# Mutational analysis of a minibinder against a thioredoxin-like fold protein

The target was a thioredoxin-like fold domain-containing protein from Candidatus Altarchaeales.

Target sequence: MVKLVLYTGTNCPKCPAAHGVVEEVANELGLVNGKDYVVKNIDDEEVMIEALQNQVASTPAIVINNEVAFIGDVPSKEELLKKLK

Starting binder sequence: DREIEEIDERYVEVKGKKYLLKLIFYKDGTIDVYIYDENGNLIVYIPMNLYDSDIARLLKRRYKHKLKKQ

Structure prediction before any mutation:
């Protein structure tokens, strides 16, 4: 069972690409949005505080099972798959 | 070594729990972030020394009082 959070921001030029990689991997692995992974926007104060609590200082960021996997860059599909094994 | 420009403290609520958010804004544009739980325990410290962080810019835009007027 995987818990993946993608943190995005409105002024985040890399975030659309990161979102695409997450969706591609989720489709391949059968991960369900809202159950196995969620996408959150730091423009919401509550989301921003949550991200900071996870040591996330920049977007895009991917947190997997409460461990930060990627910050500030877009992983390749292969890199993200590796973190999900 | 860094000169402080502003210190901001405020309570924020996440999922029904109250936290104290403390932000130290430095004149060089960097930020130190402290988050304390409702019992006063420090649970997060982030020295945002990154030159170009979108979260750092968001914190300045929303919480830095002295720059909003200028």
């Amino acid at each position: 069972m995987v818990k993946l959070v993608l943190y995005t921001g409105t002024n985040c030029p890399k975030c659309p690409a990161a979102h695409g990689v997450v969706e591609e991997v989720a489709n391949e692995l059968g991960l369900v949005n809202g159950k196995d992974y969620v996408v959150k926007n730091i423009d919401d104060e509550e989301v921003m505080i949550e991200a900071l609590q996870n040591q996330v200082a920049s977007t895009p960021a991917i947190v997997i099972n409460n461990e930060v996997a990627f910050i500030g860059d877009v992983p390749s599909k292969e890199e993200l798959l590796k973190k999900l094994k | 070594d860094r000169e402080i420009e502003e210190i901001d403290e405020r309570y924020v609520e996440v999922k029904g729990k109250k936290y104290l958010l403390k932000l130290i804004f430095y004149k060089d544009g960097t930020i130190d972030v402290y988050i304390y739980d409702e019992n006063g325990n420090l649970i997060v410290y982030i020295p945002m020394n990154l030159y170009d962080s979108d979260i750092a810019r968001l914190l300045k835009r929303r919480y830095k009082h002295k720059l909003k007027k200028q």

None of these binders was made or assayed, and all structures and effects on binding were computed predictions.

## The binder's sheet and the ends of its helix

With p.Val33Trp and p.Tyr63His, the predicted association of the binder with the target deteriorated sharply. On the third strand, Trp33 lay against target Leu52 and Ala57, where valine had only grazed Leu52. On the helix, His63 lost the tyrosine's hydrogen bond to target Glu45 and its packing against target Met48. Binder Met48 and Ile55 also lost contacts around target Ala57, suggesting that the bulky indole crowded its neighbours. The starting design remained the parent sequence.

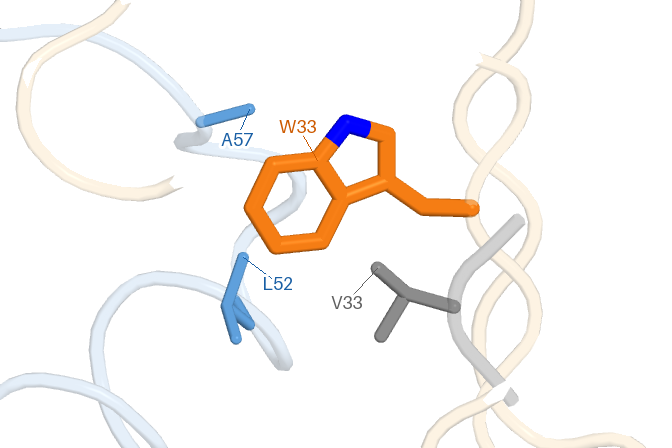
The p.Val33Trp site, with the old side chain in gray, the new one in orange, and target Leu52 and Ala57 in blue. Dashes in these pictures mark polar contacts in a single prediction; only those that persist from model to model count as bonds in the text.

With p.Val44Arg and p.Ile46Arg, the modelled hold on the target was essentially unchanged. Both fourth-strand positions gave up target Leu52, but Arg44 hydrogen-bonded to the backbone of target Gln53 and Arg46 stayed against target Gln55. Binder Met48 and Ile55 picked up the leucine, perhaps in compensation. Neither mutation was kept.

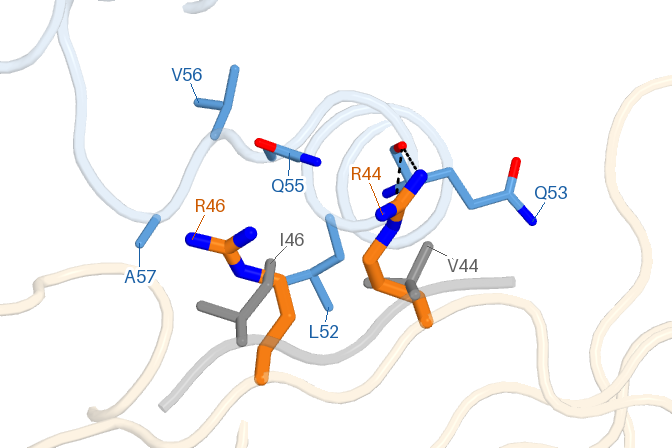
Mutations p.Val44Arg and p.Ile46Arg beside target Leu52, Gln53 and Gln55.

For p.Ile46Leu with p.Ile55Phe, the predicted effect on binding was negligible, and the parent sequence stood. Leu46 exchanged target Leu52 for Ala57. On the helix, Phe55 retained the isoleucine's contacts with target Ile42, Val56, Ala57 and Ser58 and added Met48, Ala51 and Leu52, while binder Leu58 lost target Met48. Wider nonpolar coverage thus brought no evident advantage.

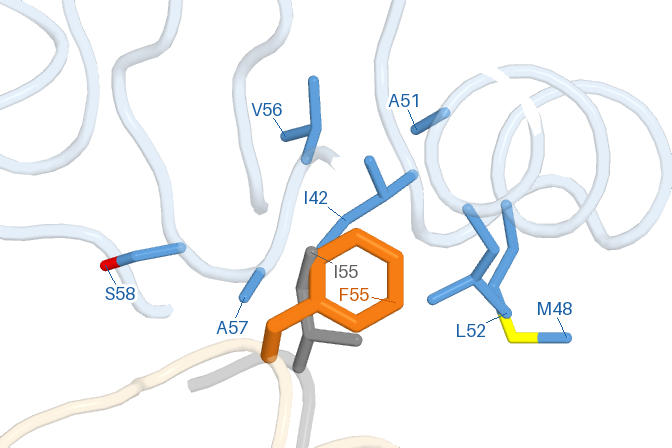
The p.Ile55Phe site among target Ile42, Met48, Ala51 and Leu52.

The next mutant, p.Asp54Ser with p.Ile55Met, did not appreciably change predicted binding and was set aside. Ser54 preserved the aspartate's hydrogen bonds to target Thr59, though not its packing, so a charge seemed unnecessary there. Met55 kept target Ile42 and Ala57 and traded Val56 and Ser58 for Met48 and Leu52.

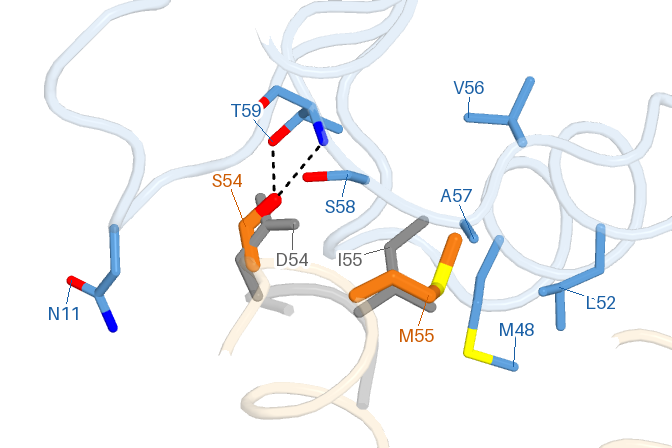
Mutations p.Asp54Ser and p.Ile55Met with target Met48, Leu52, Ala57 and Thr59.

With p.Asp54Glu and p.Tyr63Glu, the computed association seemed to hold, and the parent sequence was retained. The longer Glu54 engaged target Ser58 while still bonding to the Thr59 backbone. Glu63 made no lasting contact, but binder Arg10 formed a salt bridge with target Glu45, possibly offsetting the loss of the tyrosine.

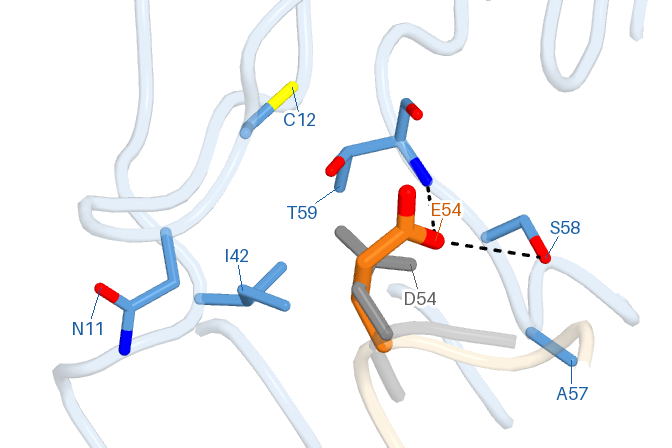
The p.Asp54Glu site near target Ala57, Ser58 and Thr59.

## The outer strands and the nonpolar face of the helix

With p.Val44Leu and p.Leu59Lys, the predicted hold loosened greatly. The mutant could not be placed reliably on the target and was discarded. In the parent sequence, Val44 had contacted target Leu52 and Gln53, and Leu59 had rested on target Met48. A charge against that methionine was a plausible cause, although the two mutations were not separated.

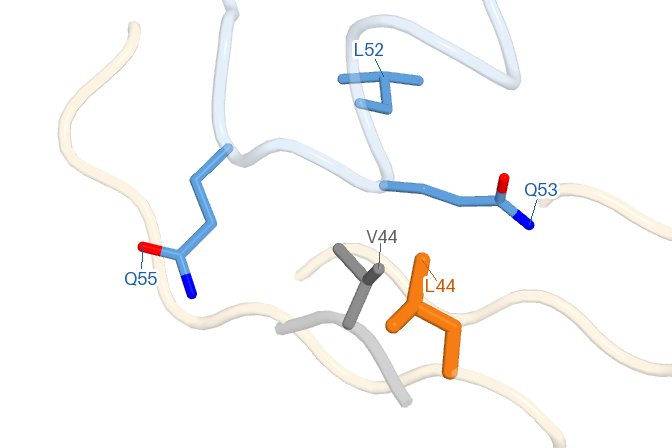
The p.Val44Leu site with target Leu52, Gln53 and Gln55.

The computed effect of p.Ile46Trp with p.Leu59Val was unfavorable, and neither was adopted. Trp46 added target Ala57 to the isoleucine's partners, while binder Met48 lost it. The shorter Val59 scarcely reached target Met48. Both mutants lacking Leu59 had now fared poorly, consistent with a need for a nonpolar side chain of sufficient length.

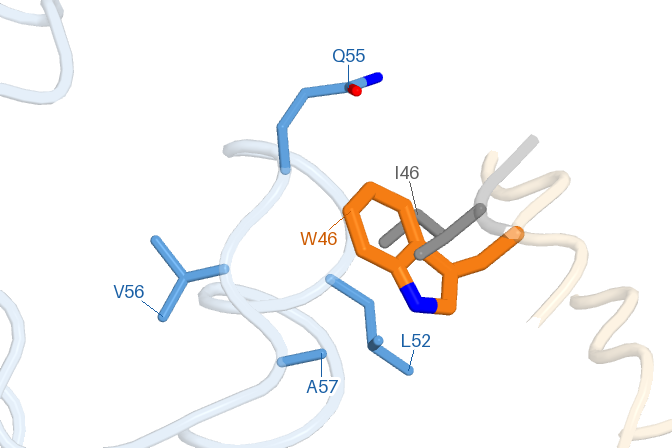
The p.Ile46Trp site beside target Leu52, Gln55 and Ala57.

Combining p.Glu13Tyr with p.Ile55Val made little difference to predicted binding, and the parent sequence stayed. On the first strand, residue 13 only brushed target Glu46 in either form. Val55 kept target Ala57 and Ser58 but lost Ile42 and Val56, so a smaller nonpolar residue appeared tolerable.

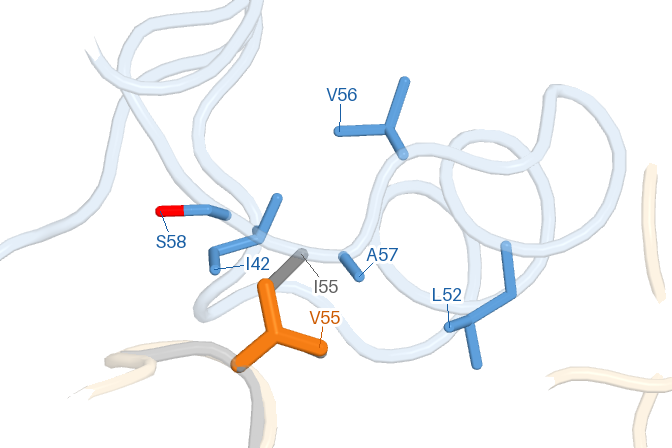
The p.Ile55Val site with target Ile42, Val56, Ala57 and Ser58.

With p.Val14Ala and p.Ile55Met, the predicted association improved. On the first strand, Ala14 kept target Ile49 and released Glu46, while binder Val12 gained target Glu45. The flexible Met55 again reached target Met48 and Leu52 alongside Ile42 and Ala57. Since that methionine had brought no gain when paired with Ser54, the benefit may have depended on the smaller residue 14 or on the combination. This mutant became the parent sequence.

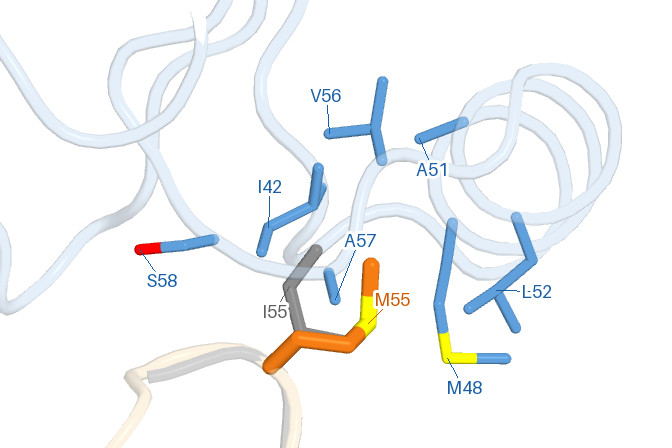
The p.Ile55Met site among target Ile42, Met48, Leu52 and Ala57.

## The surface around target Met48 and Leu52

With p.Ile35Phe and p.Asp54Asn, the modelled hold loosened relative to the new parent sequence, which was kept. On the third strand, Phe35 spread from target Leu52 to Ile49 and Gln53, while binder Val12, Ala14 and Lys15 each lost contact with a target residue. Asn54 touched target Cys12 and still bonded to Thr59, but no longer to its backbone. Either crowding by the ring or the missing backbone bond could have been responsible.

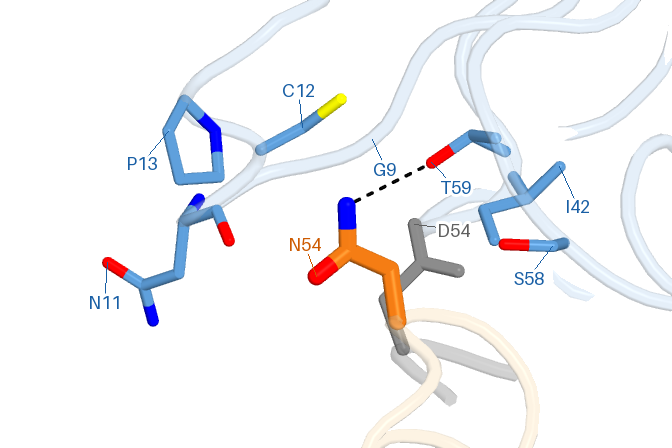
The p.Asp54Asn site near target Cys12, Ser58 and Thr59.

For p.Lys15Val with p.Met55Glu, the predicted effect was strongly unfavorable. No dependable bound arrangement emerged, and the mutant was dropped. Lys15, in a loop, had bonded to target Glu46 through its backbone, which valine could in principle also do. The likelier cause was therefore a carboxylate in the nonpolar site that Met55 had filled.

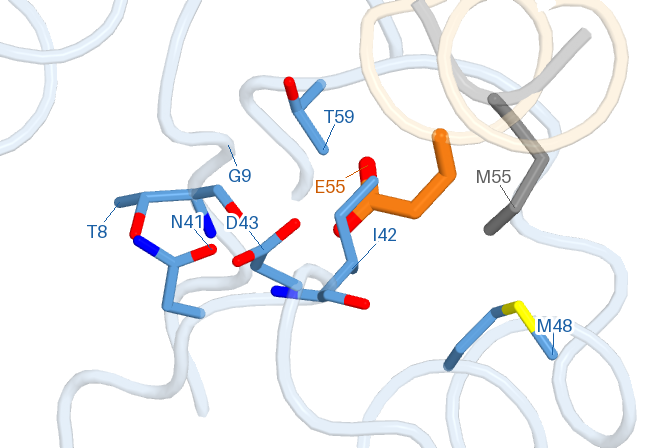
The p.Met55Glu mutation laid onto the pose of the parent sequence, with target Ile42, Asp43, Met48 and Thr59.

The pairing of p.Ile46Asp with p.Met55Phe hurt predicted binding severely and was not retained. Asp46 lost target Leu52 and Gln55 without finding a stable partner, and binder Val12 and Ala14 lost target Ile49. Phe55 made the same broad contacts as in the earlier phenylalanine mutant, which had been tolerated. This pointed to the short, charged aspartate, although the background also differed.

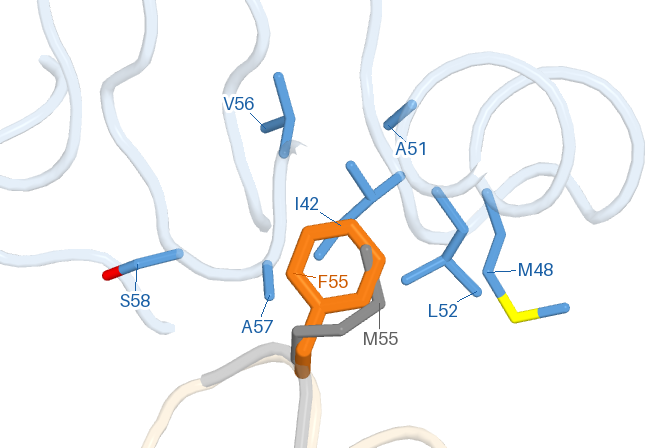
The p.Met55Phe site among target Ile42, Met48, Ala51 and Leu52.

With p.Val44Ile and p.Met55Leu, the computed association deteriorated, leaving the parent sequence in place. Leu55 packed against the same target residues as methionine, and Ile44 kept target Gln53 but lost Leu52. Arg44 had lost that leucine without evident cost, so the contacts did not explain this result.

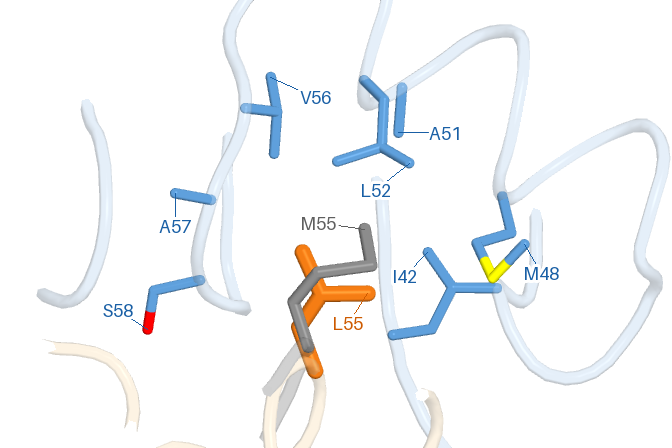
The p.Met55Leu site with target Ile42, Met48, Leu52 and Ala57.

With p.Ile35Arg and p.Arg62Phe, the predicted hold loosened markedly. The complex could not be modelled with confidence, and both mutations were rejected. One placed a charge where Ile35 had met target Leu52, and the other removed the helix side chain that bonded to the backbone of target Asp43. Either might have been costly.

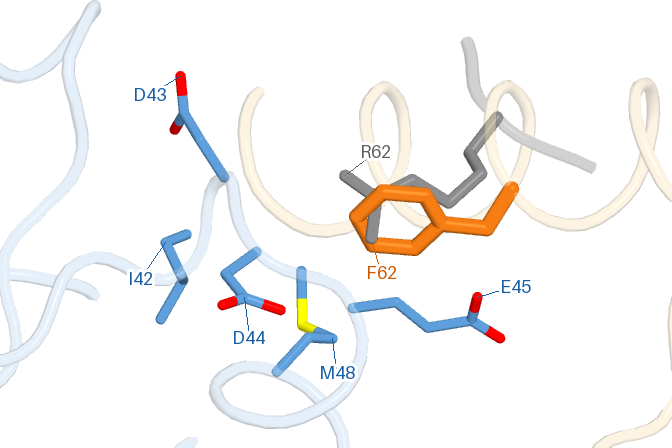
The p.Arg62Phe site near target Asp43, Glu45 and Met48.

## The rim of the sheet and the first turn of the helix

The computed effect of p.Glu13His with p.Leu21Met was close to null, and neither was carried forward. His13 remained peripheral, skimming target Glu46 and Ile49. On the second strand, Met21 settled against target Ile49, which leucine had only grazed in the parent sequence. Binder Lys15 exchanged its backbone bond to target Glu46 for contact with Glu50, so gains and losses may have cancelled.

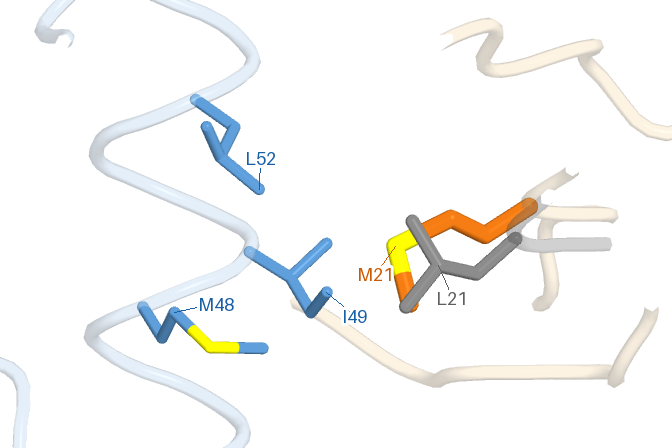
The p.Leu21Met site beside target Met48, Ile49 and Leu52.

Introducing p.Ile46Glu with p.Arg57Pro hurt predicted binding, and the parent sequence stood. Glu46 touched target Ala57 in place of Leu52 and Gln55, and Pro57 lost the arginine's marginal contact with target Asn11. An acidic residue 46 was again suspect, although proline could also have altered the start of the helix.

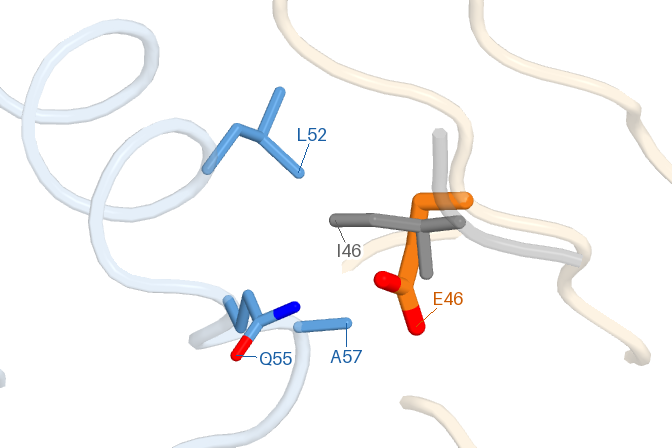
The p.Ile46Glu site with target Leu52, Gln55 and Ala57.

With p.Ile46Leu and p.Asp54Ser, the predicted association improved, and both mutations were adopted. Leu46 kept target Gln55 and shifted from Leu52 to Ala57, while binder Val33 took up target Leu52 and binder Ala14 gained target Glu46. Ser54 preserved the hydrogen bonds to target Thr59 and added one from its own backbone to target Ser58. Each mutation had previously appeared in a neutral mutant, so the gain may have required their combination or the Ala14 and Met55 background.

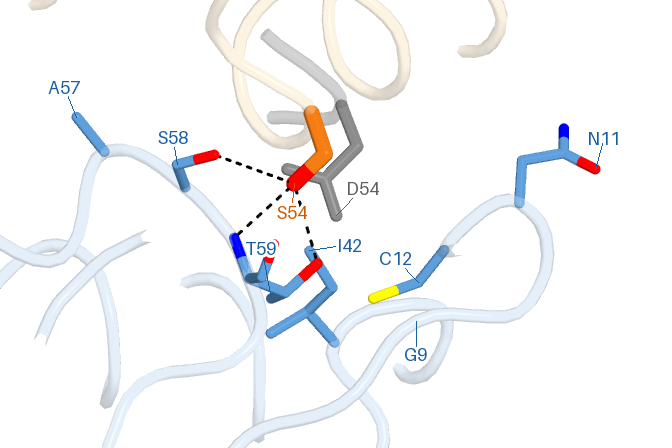
The p.Asp54Ser site near target Ala57, Ser58 and Thr59.

## The interface as a whole

The best design carried p.Val14Ala, p.Ile46Leu, p.Asp54Ser and p.Ile55Met. It was predicted to bind far better than the starting design, and its interface was modelled with confidence.

Final binder sequence: DREIEEIDERYVEAKGKKYLLKLIFYKDGTIDVYIYDENGNLIVYLPMNLYDSSMARLLKRRYKHKLKKQ

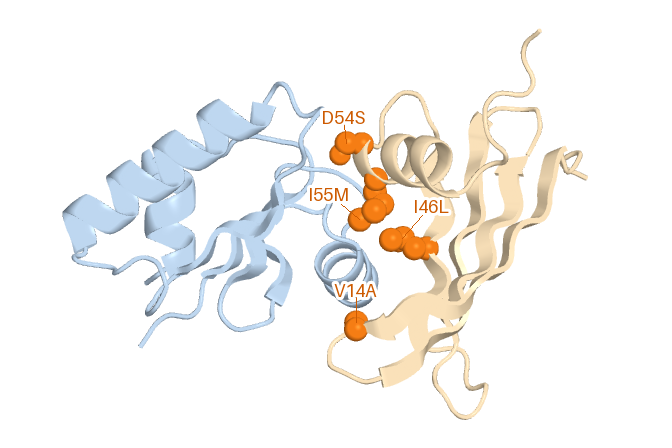
The final complex, with the target in pale blue, the binder in pale orange and the side chains that differ from the start as orange spheres.

The predictions favored nonpolar coverage of target Ile42, Met48, Leu52 and Ala57. Binder Met55 touched all of these and formed a backbone-to-backbone hydrogen bond with the alanine. It was supported by binder Leu58 and Leu59 on the helix and Val33, Ile35, Val44, Leu46 and Met48 on the sheet. On the first strand, the small Val12 and Ala14 covered target Ile49.

Around this core, the favored design used hydrogen-bonding groups: a compact Ser54 for target Ser58 and Thr59, Ser53 and Arg62 for the backbones of target Ala57 and Asp43, and the Lys15 backbone for target Glu46. Binder Tyr19 and Tyr63 bonded to target Gln53 and Glu45, although Tyr63 appeared replaceable.

Because the mutations came in pairs, the preferences at single positions remained inferences. Within that limit, the predictions argued against arginine at binder position 35, acidic residues at 46, glutamate at 55, and a charged or shortened residue at 59. Large aromatics at 33, 35 and 46 added contacts but appeared only in mutants with poorer predicted binding. Overall, the predictions favored moderately sized nonpolar side chains at the centre, with hydrogen bonds to the target's loop backbones preserved around them.